Tuning a minibinder against dihydrofolate reductase

The binder covers a patch of dihydrofolate reductase where two helices and their neighbouring loops present hydrophobic side chains, charged residues and exposed backbone. All structures here, and every verdict on whether binding rises, falls or holds, are computed rather than measured.

Target sequence: MSQPVTYTGVVAMAPGRGIGYRGVLPWRLPDDLKTFKRITTGHPVLMGRKTYESIGRPLPGRQNIVLTRDPAWTAEGVQVIHSVEELERLELINPEVMVIGGAEIFSLMMPFMSRMWVSKVKGEYPADTFLPPFEDKLGHASLKERFEGFDLYLYE

Starting binder, 68 residues: QPFINETAEEVLEIGERLAREYERAGMADYARELREFAKSEELKEIRKRNPNISAEVHLFNYVDFSLN

This is the structural model for those sequences.
Amino acid sequence: MSQPVTYTGVVAMAPGRGIGYRGVLPWRLPDDLKTFKRITTGHPVLMGRKTYESIGRPLPGRQNIVLTRDPAWTAEGVQVIHSVEELERLELINPEVMVIGGAEIFSLMMPFMSRMWVSKVKGEYPADTFLPPFEDKLGHASLKERFEGFDLYLYE
Amino acid sequence: QPFINETAEEVLEIGERLAREYERAGMADYARELREFAKSEELKEIRKRNPNISAEVHLFNYVDFSLN
């Protein structure tokens, strides 16, 4: 496989870029859960250790990759890396890697991102975790689908 | 970070409370799965591996990420 690796963010956010509260999504949006599954299934998914530990198991139907500074950390069903360079040396099931969080991972990966799927959640929600600003890097927004509680955008 | 030491009964109470949130959101199938997960040996094992993560976080994230 000689196709170049690309990085696509996948995130839902409230106005003000809130993406989490006390370790969970503060909204209940079934169509967003279905959208996340649809976009990420069959892809490598990249997350931080803290995000993985809060989920507690590998996401089914995806190649689970965890980025951590701890050289001894392992988990069953997970490929562990310690730098973005290591990711590009892995055998990937798809050259498009889905970056799924958390906020530290979005910040680290932003320079490498070519696209970002953003579910813009309607209404106000508590937040203690925020998506870093991204529009300077990915300035073109396309509305892809409307739902009752959010609208789905692709930034590129 | 301090360890979380919820009892089995507390985990079930949290599970019931969270399942009701999913029911109010029109997600009854997810509420059923969450109640089953709250009783499961799988959750017990996950909590042993991650003793500083609350049952509430695991229960929400099971629905939000793992079932889909």

Each mutant is made from and compared with the template, the best design so far. Residues belong to the binder unless marked as the target's.

Q: E21 in helix 1 grazes target R28, and E42 in helix 3 forms a salt bridge with target R57. What impact do E21D and E42Q have on binding strength?

A: Predicted binding strength decreases, and no reliable complex emerges. Neutralising the salt bridge is a plausible cause, though E21D may contribute.

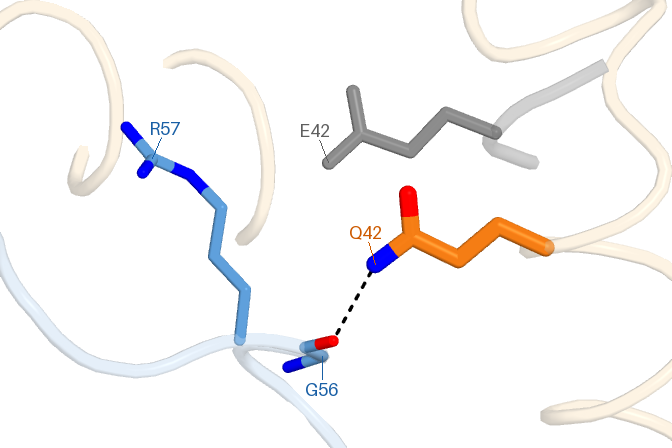
E42Q beside target G56 and R57, with the old side chain gray, the new one orange and target residues blue. Each close-up shows one of several predicted models, with close polar atoms joined by dashes; the discussion ignores those that don't recur across predictions.

Q: In helix 4, D64 rests against target L25 and L33, and S66 against target R57. In brief, what is the consequence of D64R with S66I?

A: Greatly enhanced binding is predicted, and this becomes the template. R64 keeps both leucine contacts, while I66 adds target I55. Elsewhere, E21 gains a salt bridge to target R28 and I53 meets target E53 and S54, though N68 loses a hydrogen bond to target R62. Both new side chains probably offer more hydrocarbon to a greasy surface.

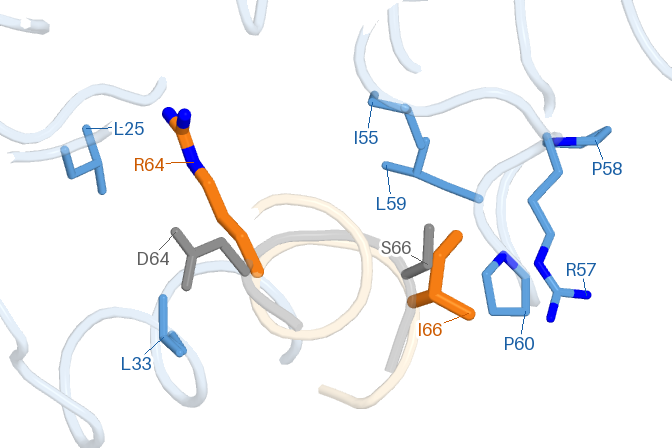
D64R and S66I with target L25, L33, I55 and R57.

Q: Suppose R64I replaces the arginine lying across target L25 and L33. Would that be an upgrade?

A: No, a large predicted downgrade, with no dependable placement of the binder. Hydrophobicity alone seems insufficient here. Arginine's reach or charge may matter, or isoleucine's branching may fit poorly.

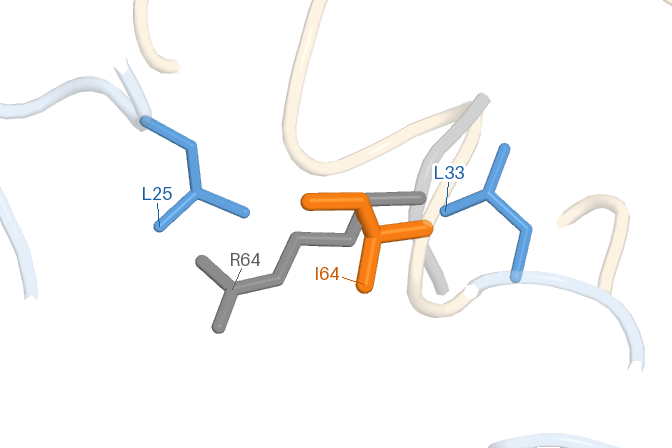
R64I beside target L25 and L33.

Q: In helix 1, L18 brushes target R28 and E21 pairs with it, while N61 in helix 4 hydrogen-bonds to the side chain and backbone of target S54. True or false: with L18Y, E21Y and N61Q, binding falls below the template's.

A: True, it is predicted to bind less well. Y18 makes only glancing contact, Y21 trades the salt bridge for packing and a bond to the backbone of target R28, and Q61 loses the bond to the backbone of target S54. Either lost interaction could be responsible.

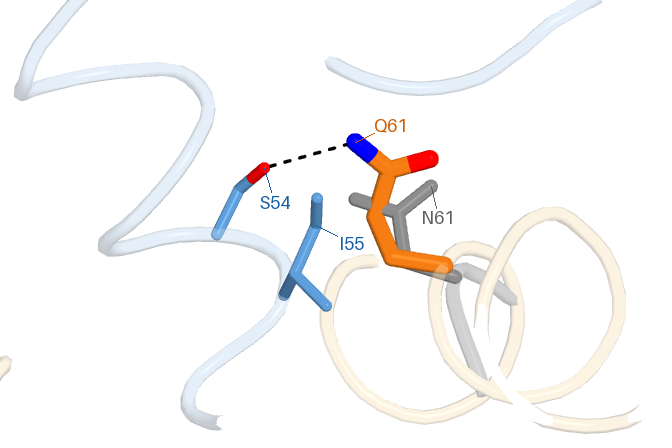
N61Q beside target S54 and I55.

Q: N50, in the loop before helix 4, touches target E53. Is N50R deleterious to binding?

A: Yes, strongly so in the prediction. R50 still touches target E53 but forms no salt bridge, and some contacts even appear elsewhere. The contacts do not explain the drop.

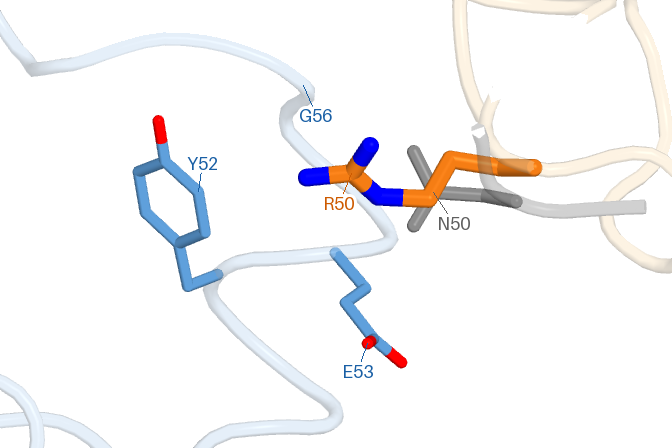
N50R near target Y52, E53 and G56.

Q: N50 meets target E53, and F65 in helix 4 nestles among target F36, I55 and L59. Say we introduce N50D and F65A. Gain, loss, or no real change?

A: A large predicted loss, with no trustworthy bound structure. Alanine probably leaves the hydrophobic cluster unfilled, and aspartate may repel target E53, but the effects cannot be separated.

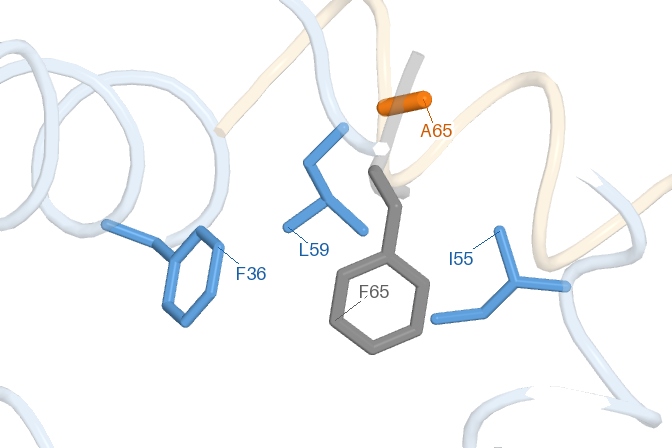
F65A, laid onto the template's pose, with target F36, I55 and L59.

Q: Y22 in helix 1 contacts target R28, R64 covers target L25 and L33, and I66 meets target I55 and R57. How do Y22L, R64E and I66G affect binding strength?

A: Computed binding strength decreases sharply, and the binder's position is uncertain. Glycine removes a packing side chain and may loosen helix 4, while the charge reversal and lost aromatic ring could add to the cost.

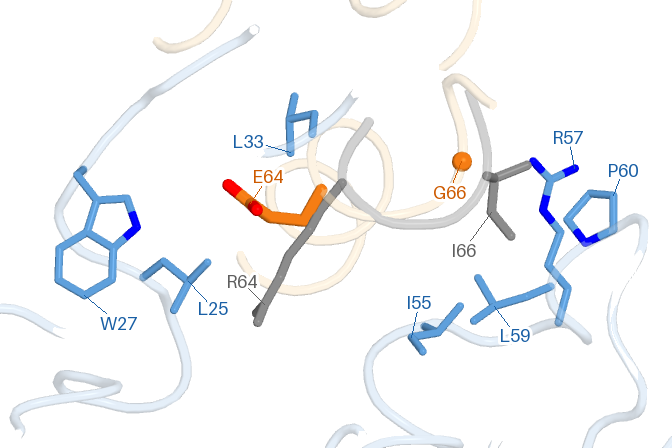
R64E and I66G with target L25, L33, I55 and R57.

Q: V63 in helix 4 only skims target L33. What is the consequence of V63A?

A: Much reduced binding is predicted. A63 has no lasting target contact, but so faint a loss hardly explains the result. Valine may instead support the binder's own packing.

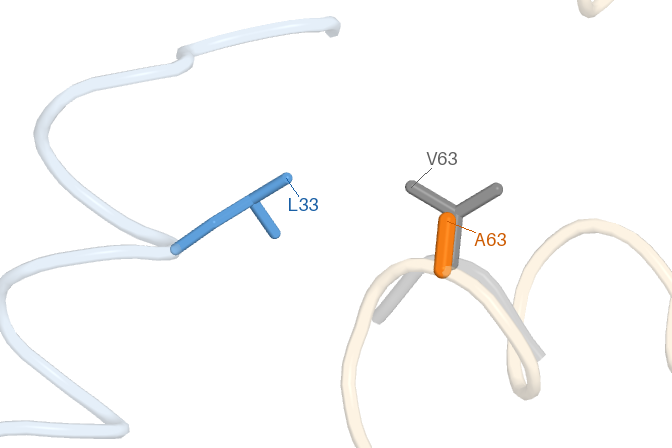
V63A beside target L33.

Q: R49 in helix 3 hydrogen-bonds to the backbone of target G56, and V57 in helix 4 sits against target G23 and S54. Would swapping in R49H and V57H be an upgrade?

A: No, a steep predicted downgrade, without a convincing bound arrangement. Histidine may be too short for the backbone bond at 49, too bulky at 57, or both.

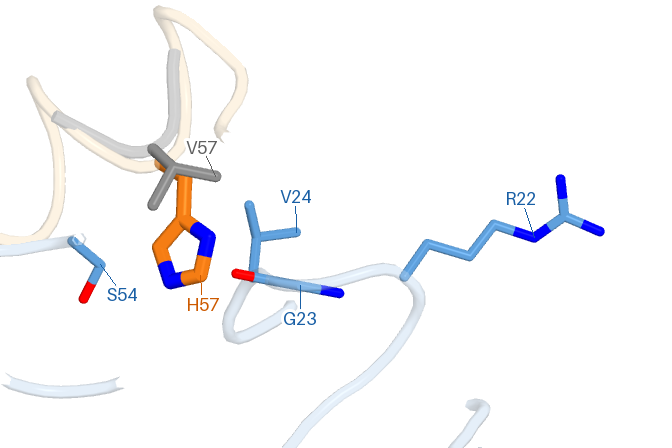
V57H among target R22, G23, V24 and S54.

Q: I46 in helix 3 leans on target G56, and F60 in helix 4 on target V24, L25 and R28. True or false: with I46T and F60Y, the binder no longer binds as well as the template.

A: True, modelled binding is weaker. T46 makes only faint contact, Y60 leaves target V24, and R49 and N61 lose their bonds to the target backbone. The more polar pair may shift how the binder sits.

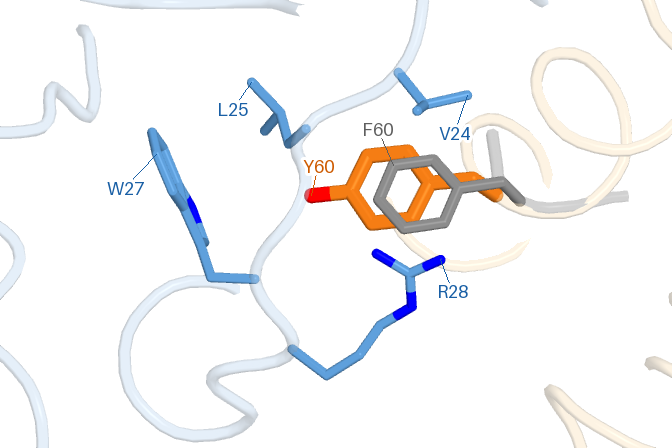
F60Y with target V24, L25, W27 and R28.

Q: Is N50F, which replaces the loop asparagine touching target E53, deleterious to binding?

A: No, it is predicted to be advantageous, and it joins the template. F50 spreads across target Y52, E53 and G56. Since arginine fares badly here, the benefit probably comes from a flat, nonpolar ring rather than size alone.

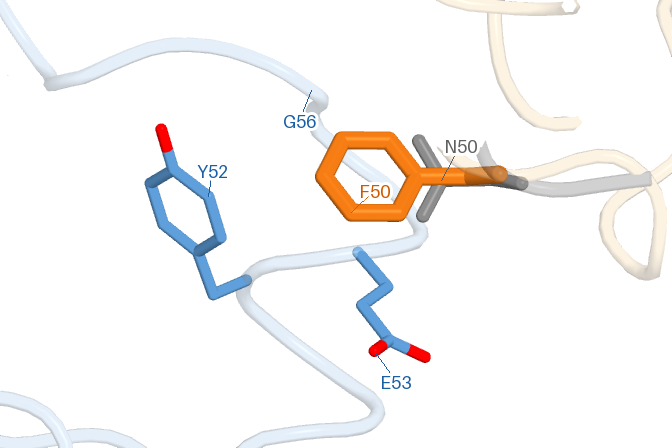
N50F near target Y52, E53 and G56.

Q: E42 pairs with target R57, while H58 in helix 4 touches target S54 and hydrogen-bonds to the backbone of target E53. Say we introduce E42Q and H58S. Gain, loss, or no real change?

A: A large computed loss. Q42 holds target R57 by a hydrogen bond instead of a salt bridge, and S58 loses the backbone bond and scarcely reaches target S54. Lost charge and lost reach may both count.

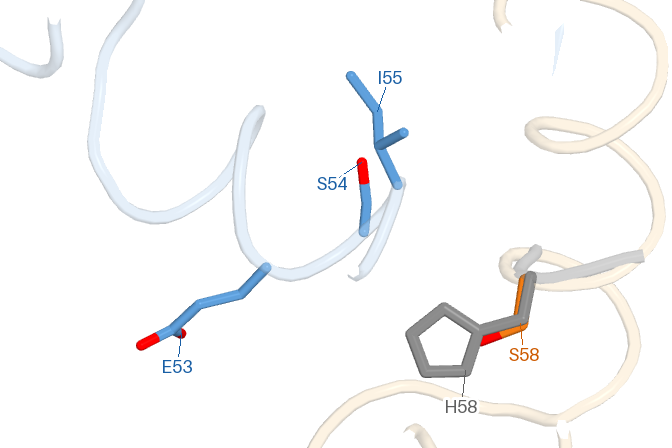
H58S beside target E53, S54 and I55.

Q: I46 touches target G56, V63 grazes target L33, and F65 lies among target F36, I55 and L59. What is the impact of I46V, V63A and F65V?

A: Predicted binding strength falls steeply, and no credible complex results. All three mutations shrink hydrophobic side chains, probably leaving gaps. V63A is costly alone in an earlier template, so the blame cannot simply go to F65V.

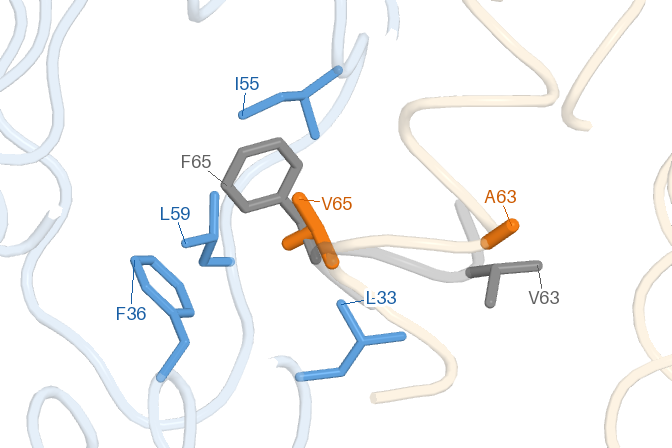
F65V and V63A, laid onto the template's pose, with target L33, F36, I55 and L59.

Q: R64 contacts target L25 and L33, and I66 contacts target I55 and R57. How would you summarise the effect of R64L with I66Q?

A: Greatly reduced binding is expected, and the binder cannot be placed reliably. Leucine, like isoleucine, may lack the reach or charge for position 64, and polar glutamine may suit target I55 poorly.

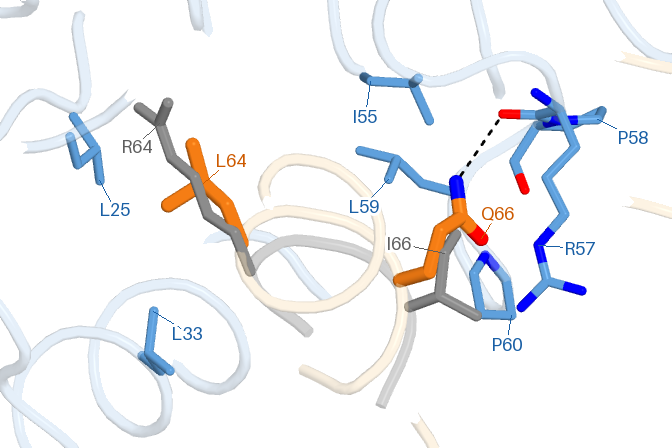
R64L and I66Q with target L25, L33, I55 and R57.

Q: In the loop before helix 4, N52 has no stable target contact and I53 touches target E53 and S54. F60 lies on target V24, L25 and R28. Suppose someone swaps in N52H, I53V and F60R. Is that an upgrade?

A: Yes, a predicted upgrade, and all three enter the template. H52 lies against target E53 and hydrogen-bonds to it, V53 keeps target S54, and I46 adds target R57. R60 retains target V24 but sits near the like charge of target R28. The histidine's bond may outweigh that repulsion, though no mutant isolates it.

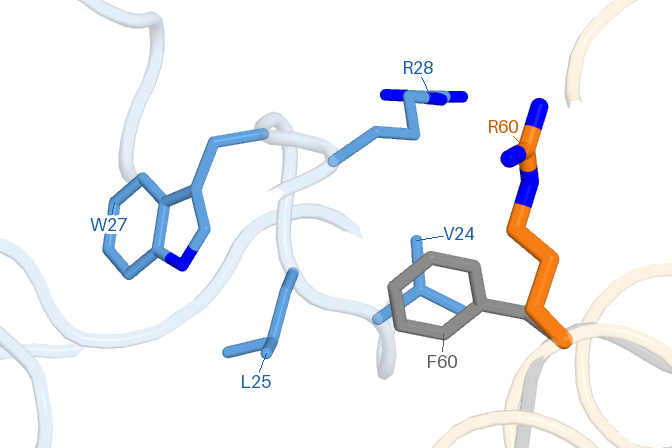
F60R with target V24, L25, W27 and R28.

Q: N68, at the binder's tail, touches target L33 and K37. True or false: with N68D, binding falls below the template's.

A: False, it is predicted to bind about as well, and the template stays unchanged. D68 only brushes target K37, with no salt bridge. New contacts from V63, F65 and I66 may compensate.

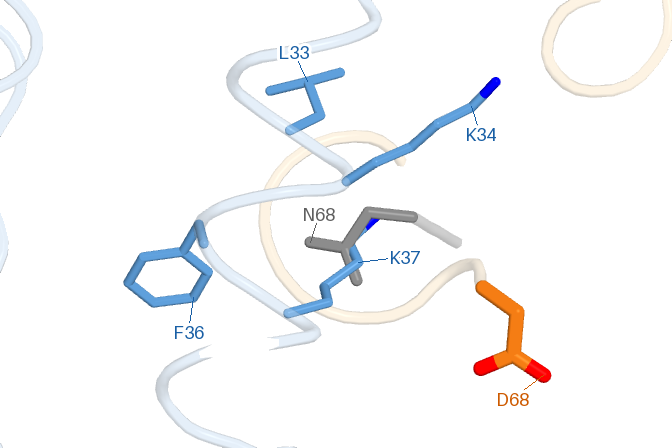
N68D near target L33, K34, F36 and K37.

The best design carries N50F, N52H, I53V, F60R, D64R and S66I. It is predicted to bind far better than the start, with a confidently modelled interface.

Final sequence: QPFINETAEEVLEIGERLAREYERAGMADYARELREFAKSEELKEIRKRFPHVSAEVHLRNYVRFILN

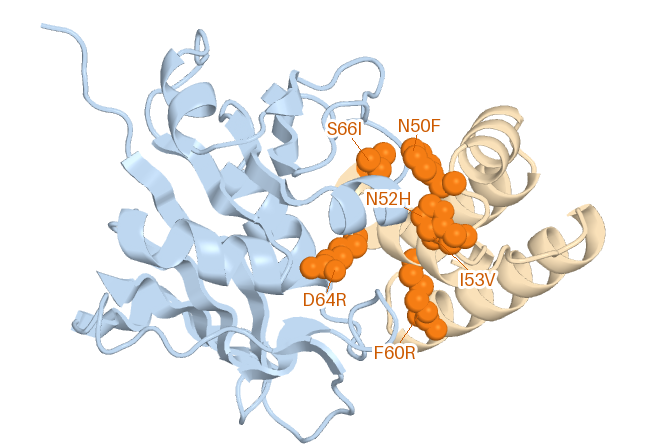
The whole final complex, with the target pale blue, the binder pale orange and side chains that differ from the start as orange spheres.

The predictions favor an interface built on helix 4: a large hydrophobe, F65, against target F36, I55 and L59, isoleucine at 66, arginine at 64 over target L25 and L33, and valines at 57 and 63. In the preceding loop, they favor an aromatic ring at 50 and, as a set with R60, H52 and V53.

They also favor keeping acidic E21 and E42 opposite target R28 and R57, and keeping R49, H58 and N61 bonded to the target backbone at G56, E53 and S54, although those positions change only in combination with others. They argue against arginine at 50, isoleucine at 64, alanine at 63, and combinations that shrink the hydrophobic contacts or make them more polar.